Editing an antibody Fv against a DUF1292 domain-containing protein

The target is a DUF1292 domain-containing protein: MSVSIKEAAMRRDEEGSYVGKTVFELEGHKAGYEINFFSKKGKDWDYSLSFADEPGSEELFLELDARLEEDDELFDLLLDAALDAEQA

The starting Fv, with its heavy (HC) and light (LC) chains each numbered sequentially: VH: QVQLVQSGAEVKKPGSSVKVSCKAFGGSISDGPVSWVRQAPGQGLEWMGRIVSILGITNYAQKFQGRVTLIADKSTNTAYMELSSLRSEDTAVYYCAGRSYRNGPRALDIWGQGTMVTVSS VL: DIQMTQSPSSLSASVGDRVTITCRASQGIDLQLAWYQQKPEKAPKSLIYAADDLESGVPSRFSGSGSGTDFTLTISSLQPEDFATYYCQQVYNNLYTFGGGTKVEIK

In silico complex, binder last:
């Protein structure tokens, strides 16, 4: 499955925690997605998924959300994009 | 496994430029950042910059700002480092390096074999 | 750019010794530090990432510690194959800076 990164960002908040995002599209999905990342020390990561702009298929969204929990390769690709974008 | 293979040794005159290539095998050059690191004889490692082709960004160490240009060519799966206005102190081995595995570590765990560039006065 | 100060610049030790190398960042870098081993005429090899996580295949005698500004690489029982130069590198702000290196000589 092909992933297209459209935007990525990472910043540190006042407490030094990481707050970031990656905006992306997937092959076979008409809607774009935004994943938001949070980590206090850059080691353990929380995330949330949303549609980037217009809502798409709820079924595909839920499948993607579930996939992100299990697919370390996809998750790391999206997180790495955000980390690589910091202070770019 | 991703492998980085660099172009051969070069001898250059002061004032000229050099362009070192770094071709990726077993992966795409656009899958992550490509860093360039040099090492003068008997000296330590010196990070020069990186290119993140998927994001369209480059970052250069302050020391090399204005003299170094990093390029990625997805069609040939090759990254390039060009260093201009060469001086004798630019004599060094030049490495390309990146991530060989996707698990989120921010370390350079894959390295090219190095390219010796000699600037003879 | 974030400066990385590594010490000592060199040391000599016997097989079996405990060796400690330190690295200090000019500002806080959380856990965003890597350690490398380089043998003569070879490309560097990644040993440790995220300050204390060993790369696959790295012997358990190597360990890393620290966070913020002060970091340590420890070799608990030095072996002949550990003769090398060791570098720390910050990866905090995407302008990855190396320390000056520590040459470890056996005997």

All structures and effects described here are computed from models of the binding interface, not measured.

The first design, HC Asn103Arg in CDR-H3, is expected to reduce affinity. The original asparagine makes a backbone hydrogen bond to target Asp76, on a helix. Arginine seems a natural partner for that acid, but the edited complex cannot be modelled reliably, so no contacts explain the loss. The starting Fv remains the parent sequence.

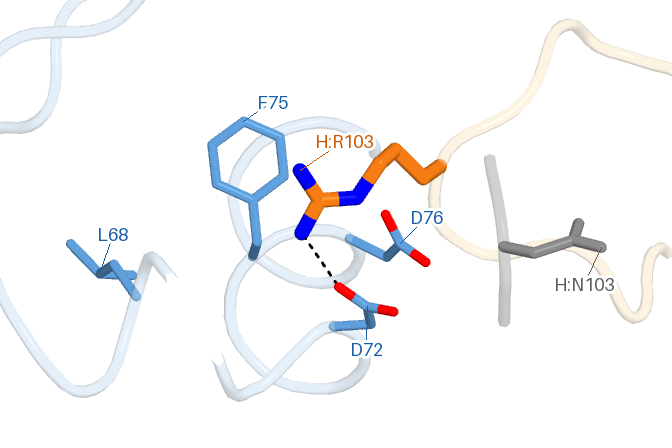
HC Asn103Arg near target Asp72, Phe75 and Asp76, with the old side chain in gray, the new one in orange and target residues in blue. In every panel, a dashed line is a polar contact in that particular model; the discussion ignores those that don't recur across predictions.

LC Tyr92Gln, in CDR-L3, gives a predicted gain and enters the parent sequence. Tyrosine lies against target Arg12 and hydrogen-bonds to it through backbone and side chain, whereas glutamine only grazes it. Elsewhere, LC Asn93 gains packing against target Ala88, and HC Arg50 loses its salt bridge to target Asp84. With so much given up, the contacts do not readily explain the gain.

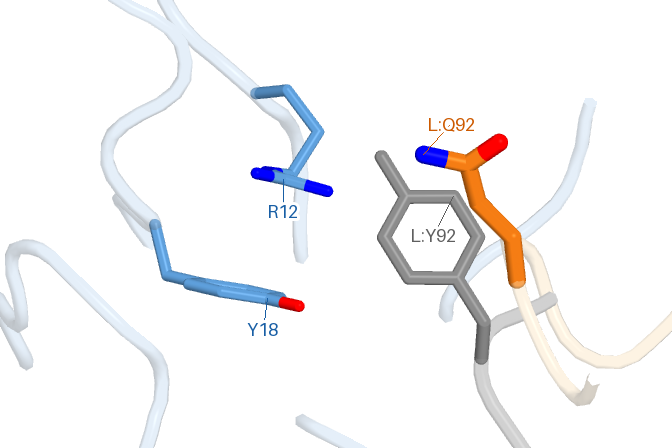
LC Tyr92Gln beside target Arg12 and Tyr18.

With HC Asn59Ser/Arg106Lys, computed binding goes down sharply, and the pair is dropped. In the parent sequence, HC Asn59 in CDR-H2 only brushes target Gln87, as HC Arg106 in CDR-H3 does target Leu83. Both edits are conservative, yet the binding arrangement becomes uncertain, and neither can be blamed individually.

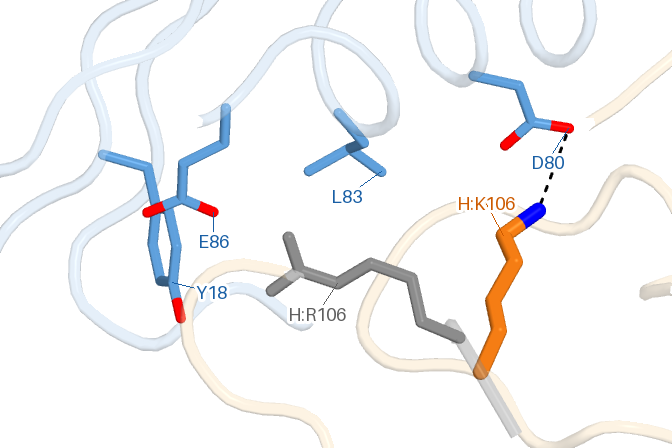
HC Arg106Lys with target Tyr18, Asp80, Leu83 and Glu86.

HC Arg99Leu, in CDR-H3, is predicted to be harmless but no improvement, so the parent sequence keeps arginine. Arginine forms salt bridges with target Asp80 and Asp84, while leucine hardly reaches Asp84. HC Arg106 picks up a salt bridge to that same aspartate, which may compensate for the missing charge.

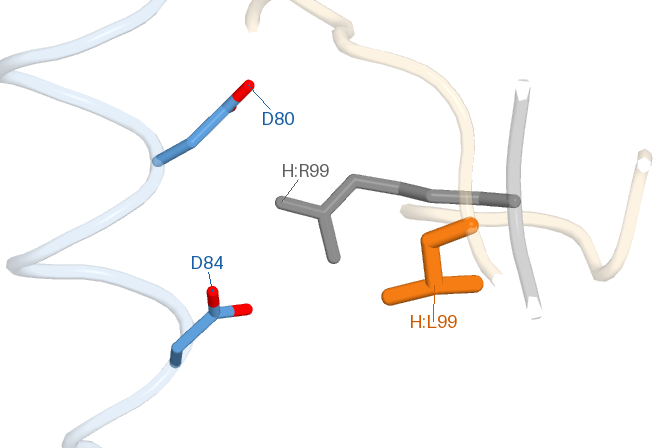
HC Arg99Leu facing target Asp80 and Asp84.

HC Asn103Arg/LC Gln32Glu outperforms in silico, and both edits are carried forward. Where HC Asn103 simply rests against target Asp76, arginine forms salt bridges with target Asp72 and Asp76 and lies along Phe75, suiting its charged tip and long aliphatic stem. In CDR-L1, LC Glu32 keeps glutamine's hydrogen bond to target Tyr18 and adds a salt bridge to Arg12, although it sits near the like-charged target Glu86. LC Leu31 also meets target Lys41, and LC Ala50 gains a backbone hydrogen bond to target Lys43. Since HC Asn103Arg alone underperforms in the starting Fv, its value may depend on LC Glu32, LC Gln92 or both.

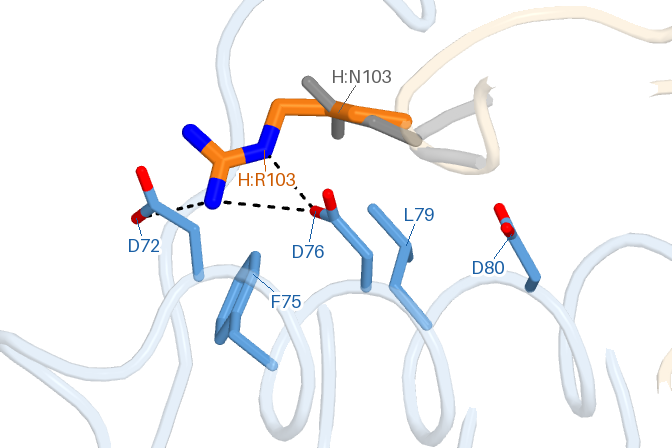
HC Asn103Arg alongside target Asp72, Phe75 and Asp76.

LC Asn94Tyr, in CDR-L3, brings a large predicted loss and is discarded. Asparagine hydrogen-bonds to the backbone of target Leu83, Asp84 and Glu86, where a helix ends. The tyrosine design yields no dependable structure, but a bulky ring plausibly cannot replace a small amide there.

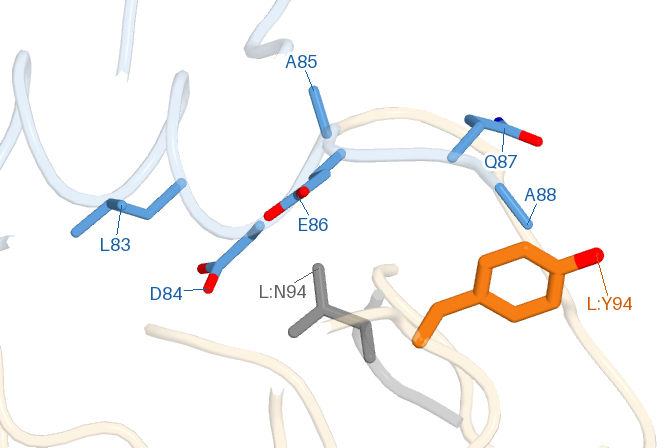
LC Asn94Tyr beside target Leu83 through Ala88.

Next door, LC Asn93Ser underperforms in silico and is not kept. Asparagine contacts target Gln87 and Ala88, while the shorter serine reaches only Ala88. Reduced coverage of the target's tail may be the cost, despite new packing between HC Tyr101 and target Asp80.

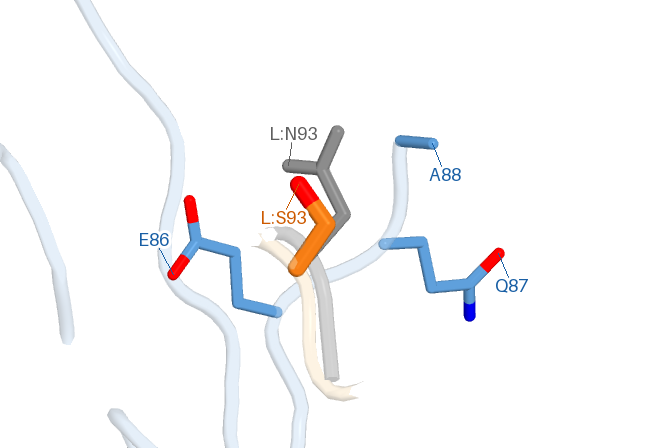
LC Asn93Ser with target Glu86, Gln87 and Ala88.

LC Asp30Leu, in CDR-L1, is predicted to be harmful, so aspartate stays. Its salt bridge to target Arg12 gives way to glancing contact with Arg12 and Gly16, and the backbone hydrogen bond from LC Ala50 to target Lys43 disappears. A hydrocarbon side chain is probably a poor substitute for an acid beside this arginine.

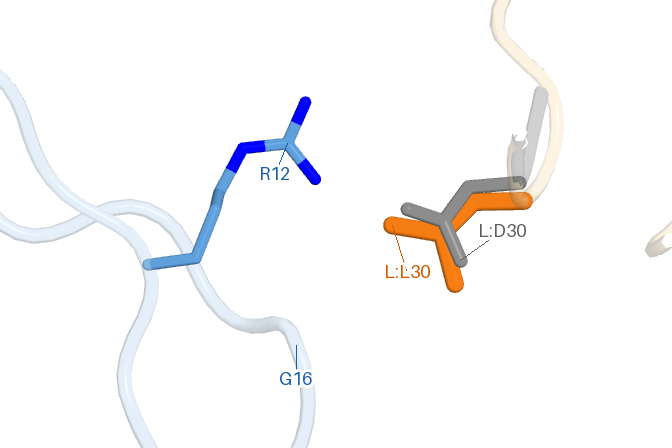
LC Asp30Leu near target Arg12 and Gly16.

HC Leu55Phe/Tyr101Thr is expected to enhance affinity and becomes the parent sequence. In CDR-H2, leucine touches target Asp84 and Ala85, whereas phenylalanine spans Ile5, Glu7 and Ala8 on a target strand and Ala81 and Ala85 on the helix. Small alanines plausibly leave room for a broad ring. In CDR-H3, threonine trades tyrosine's faint contact with target Asp76 for an equally faint one with Asp80, and LC Asn93 loses its packing against target Gln87. The ring is the more obvious explanation, but this design does not separate the edits.

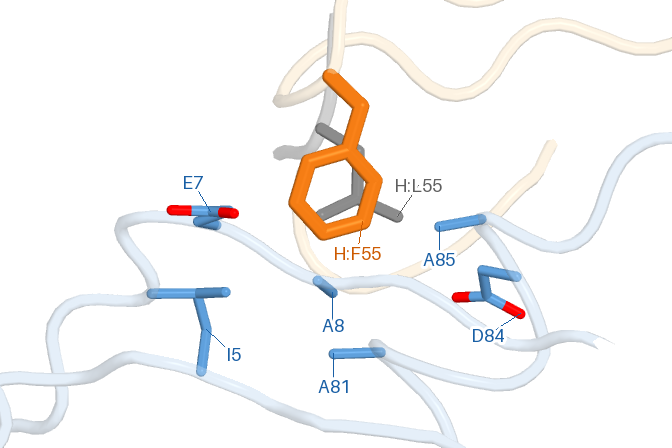
HC Leu55Phe among target Ile5, Glu7, Ala8, Ala81 and Ala85.

For HC Ile57Gln/Arg99Lys, computed binding falls steeply, and neither edit is retained. Isoleucine in CDR-H2 sits against target Ala85, while glutamine only skims that region. Lysine preserves arginine's salt bridge to target Asp84 but loses both the bridge and the packing with Asp80. Because leucine is tolerated at HC position 99 in an earlier parent sequence, losing the isoleucine may matter more, though that is not tested alone.

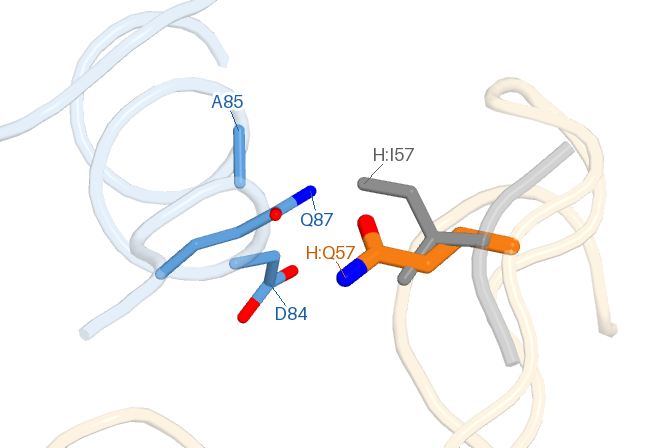
HC Ile57Gln next to target Asp84, Ala85 and Gln87.

HC Asn59Val/Arg102Lys is expected to reduce affinity greatly, leaving the parent sequence unchanged. HC Asn59 has only marginal contact with target Gln87, and HC Arg102, in CDR-H3, with target Asp76 and Asp80. The edited Fv cannot be placed with confidence, so the cause is unclear. Both designs so far that alter HC Asn59 fare badly, but each also swaps a CDR-H3 arginine for lysine.

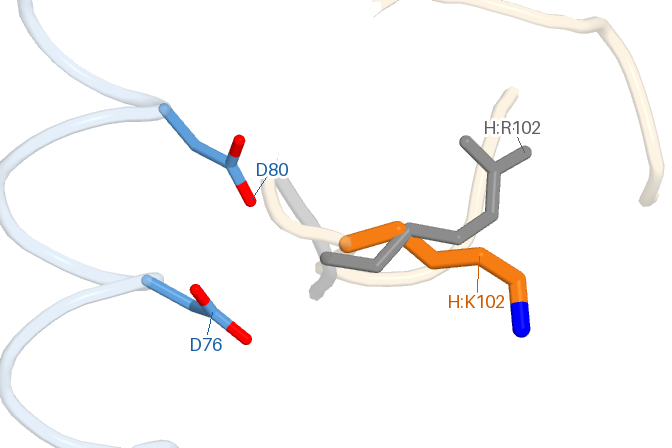
HC Arg102Lys near target Asp76 and Asp80.

HC Gly104Tyr, in CDR-H3, leaves computed binding about the same and is not adopted. Glycine lightly touches target Gly42, Leu79 and Leu83, and the much larger tyrosine still only grazes Gly42 and Leu83. HC Thr101 gains packing against target Asp76, but the ring itself apparently finds little to grip.

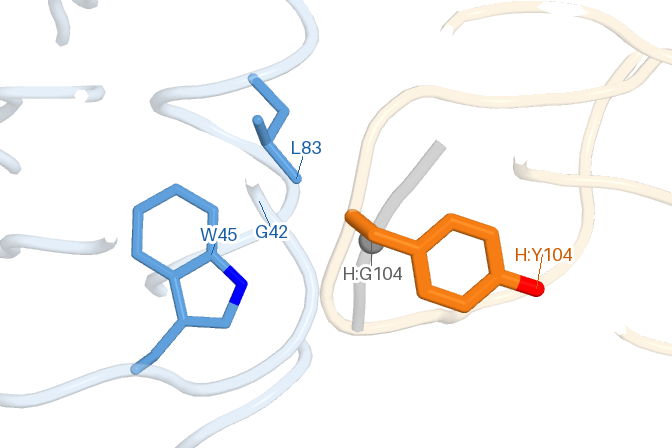
HC Gly104Tyr with target Gly42, Trp45 and Leu83.

HC Thr101Tyr/LC Glu32Gln, which restores two starting residues, produces a large predicted loss and is set aside. Tyrosine actually contacts more than threonine does, lying against target Glu73 and Asp76 and hydrogen-bonding to the Glu73 backbone. Glutamine, however, gives up the salt bridge to target Arg12 and the hydrogen bond to Tyr18, and LC Ala50 loses its bond to target Lys43. This fits the idea that HC Arg103 works best alongside LC Glu32, although the tyrosine could also contribute.

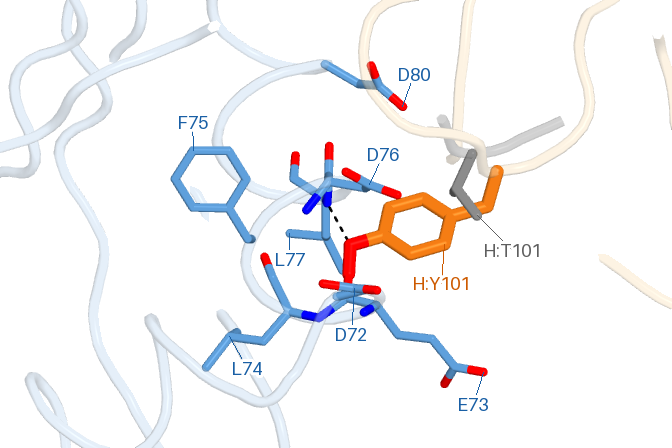
HC Thr101Tyr along target Glu73, Asp76, Leu77 and Asp80.

HC Arg50Thr/Phe55Ala, both in CDR-H2, underperforms by a wide margin in silico and is dropped. Threonine has no stable contact to replace arginine's hydrogen bond to the target Asp84 backbone. Of the ring's broad footprint, alanine retains only target Ala85. Either loss could matter, and new packing by HC Val52, HC Pro105 and LC Asn93 evidently does not compensate.

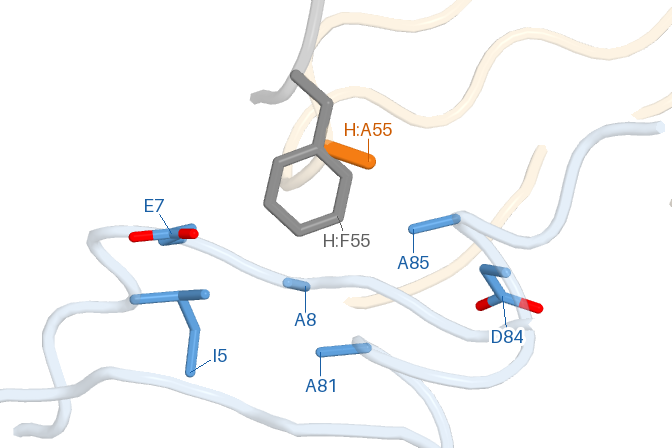
HC Phe55Ala among target Ile5, Glu7, Ala8, Ala81 and Ala85.

With HC Arg50His/LC Asn94Leu, computed binding goes down, and the parent sequence stands. Histidine makes no lasting target contact, and leucine rests against target Glu86, Gln87 and Ala88, so both positions lose their hydrogen bonds to the backbone at the helix end. Among other shifts, HC Ile54 leaves target Ile5, and HC Arg106 approaches the like-charged target Arg12. Nonpolar packing seems an inadequate replacement for those bonds, though the edits' shares are unknown.

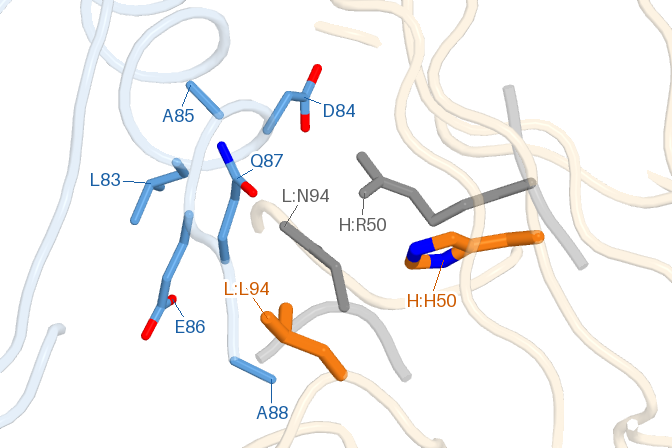
HC Arg50His/LC Asn94Leu around target Leu83 through Ala88.

HC Pro105Ser, in CDR-H3, gives a large predicted gain and is kept. Neither residue does much directly: proline brushes target Gly42, and serine target Asp80. Nearby, however, HC Thr101 now packs against target Asp76 and Leu77, and HC Arg103 adds a backbone hydrogen bond to target Asp76. Removing proline's backbone constraint may let the loop settle along the helix, outweighing the lost salt bridge between LC Glu32 and target Arg12.

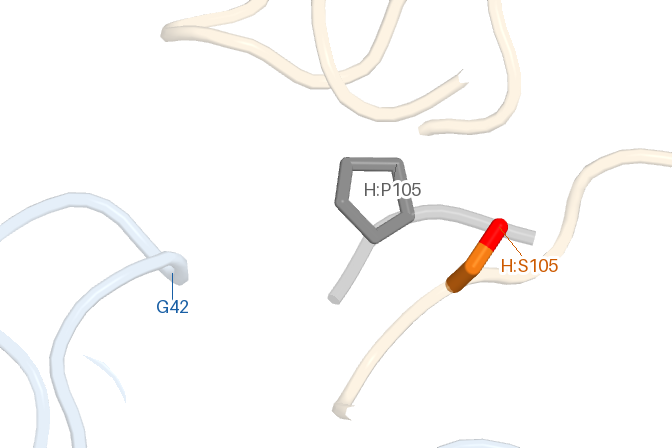
HC Pro105Ser near target Gly42.

That design is the best overall, carrying HC Leu55Phe/Tyr101Thr/Asn103Arg/Pro105Ser and LC Gln32Glu/Tyr92Gln. It far outperforms the starting Fv in silico, with a confidently modelled interface.

Its sequence is: VH: QVQLVQSGAEVKKPGSSVKVSCKAFGGSISDGPVSWVRQAPGQGLEWMGRIVSIFGITNYAQKFQGRVTLIADKSTNTAYMELSSLRSEDTAVYYCAGRSTRRGSRALDIWGQGTMVTVSS VL: DIQMTQSPSSLSASVGDRVTITCRASQGIDLELAWYQQKPEKAPKSLIYAADDLESGVPSRFSGSGSGTDFTLTISSLQPEDFATYYCQQVQNNLYTFGGGTKVEIK

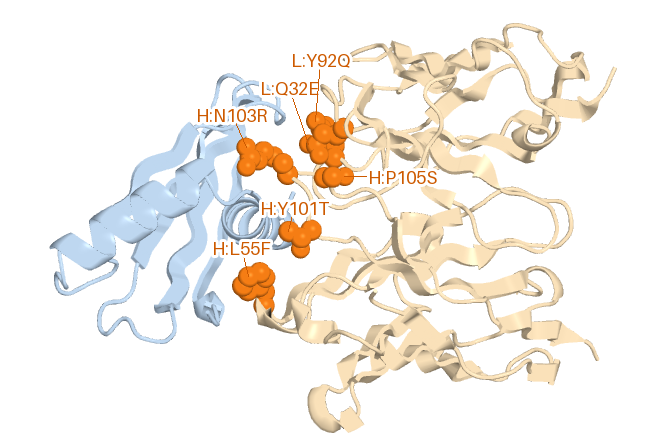
The whole final complex, with the target in pale blue, the binder in pale orange and side chains that differ from the start as orange spheres.

The predictions favor a binder that lays a positively charged CDR-H3 along the target's acidic helix. HC Arg103 pairs with target Asp72 and Asp76, HC Arg99 with Asp80 and Asp84, and HC Arg106 with Glu86 just beyond, although HC position 99 tolerates leucine. Serine is preferred to proline at HC position 105, probably for loop shape. In CDR-H2, the favored arrangement is hydrophobic, with HC Phe55 spanning strand and helix and HC Ile57 against target Ala85. The helix end appears to want hydrogen-bond donors, supplied by LC Asn94 and HC Arg50, with LC Asn93 covering the tail.

On the light chain, the models favor acids: LC Asp30 and LC Glu32 near target Arg12 and Tyr18, while the unedited LC Asp52 and LC Asp53 pair with target Lys43. They argue against a bulky or nonpolar residue at LC position 94, leucine at LC position 30, and HC Arg103 without LC Glu32. On the weaker evidence of paired edits, they also discourage stripping CDR-H2 of its hydrophobic side chains, replacing HC Arg50 or HC Asn59, and assuming that lysine can stand in for arginine in CDR-H3.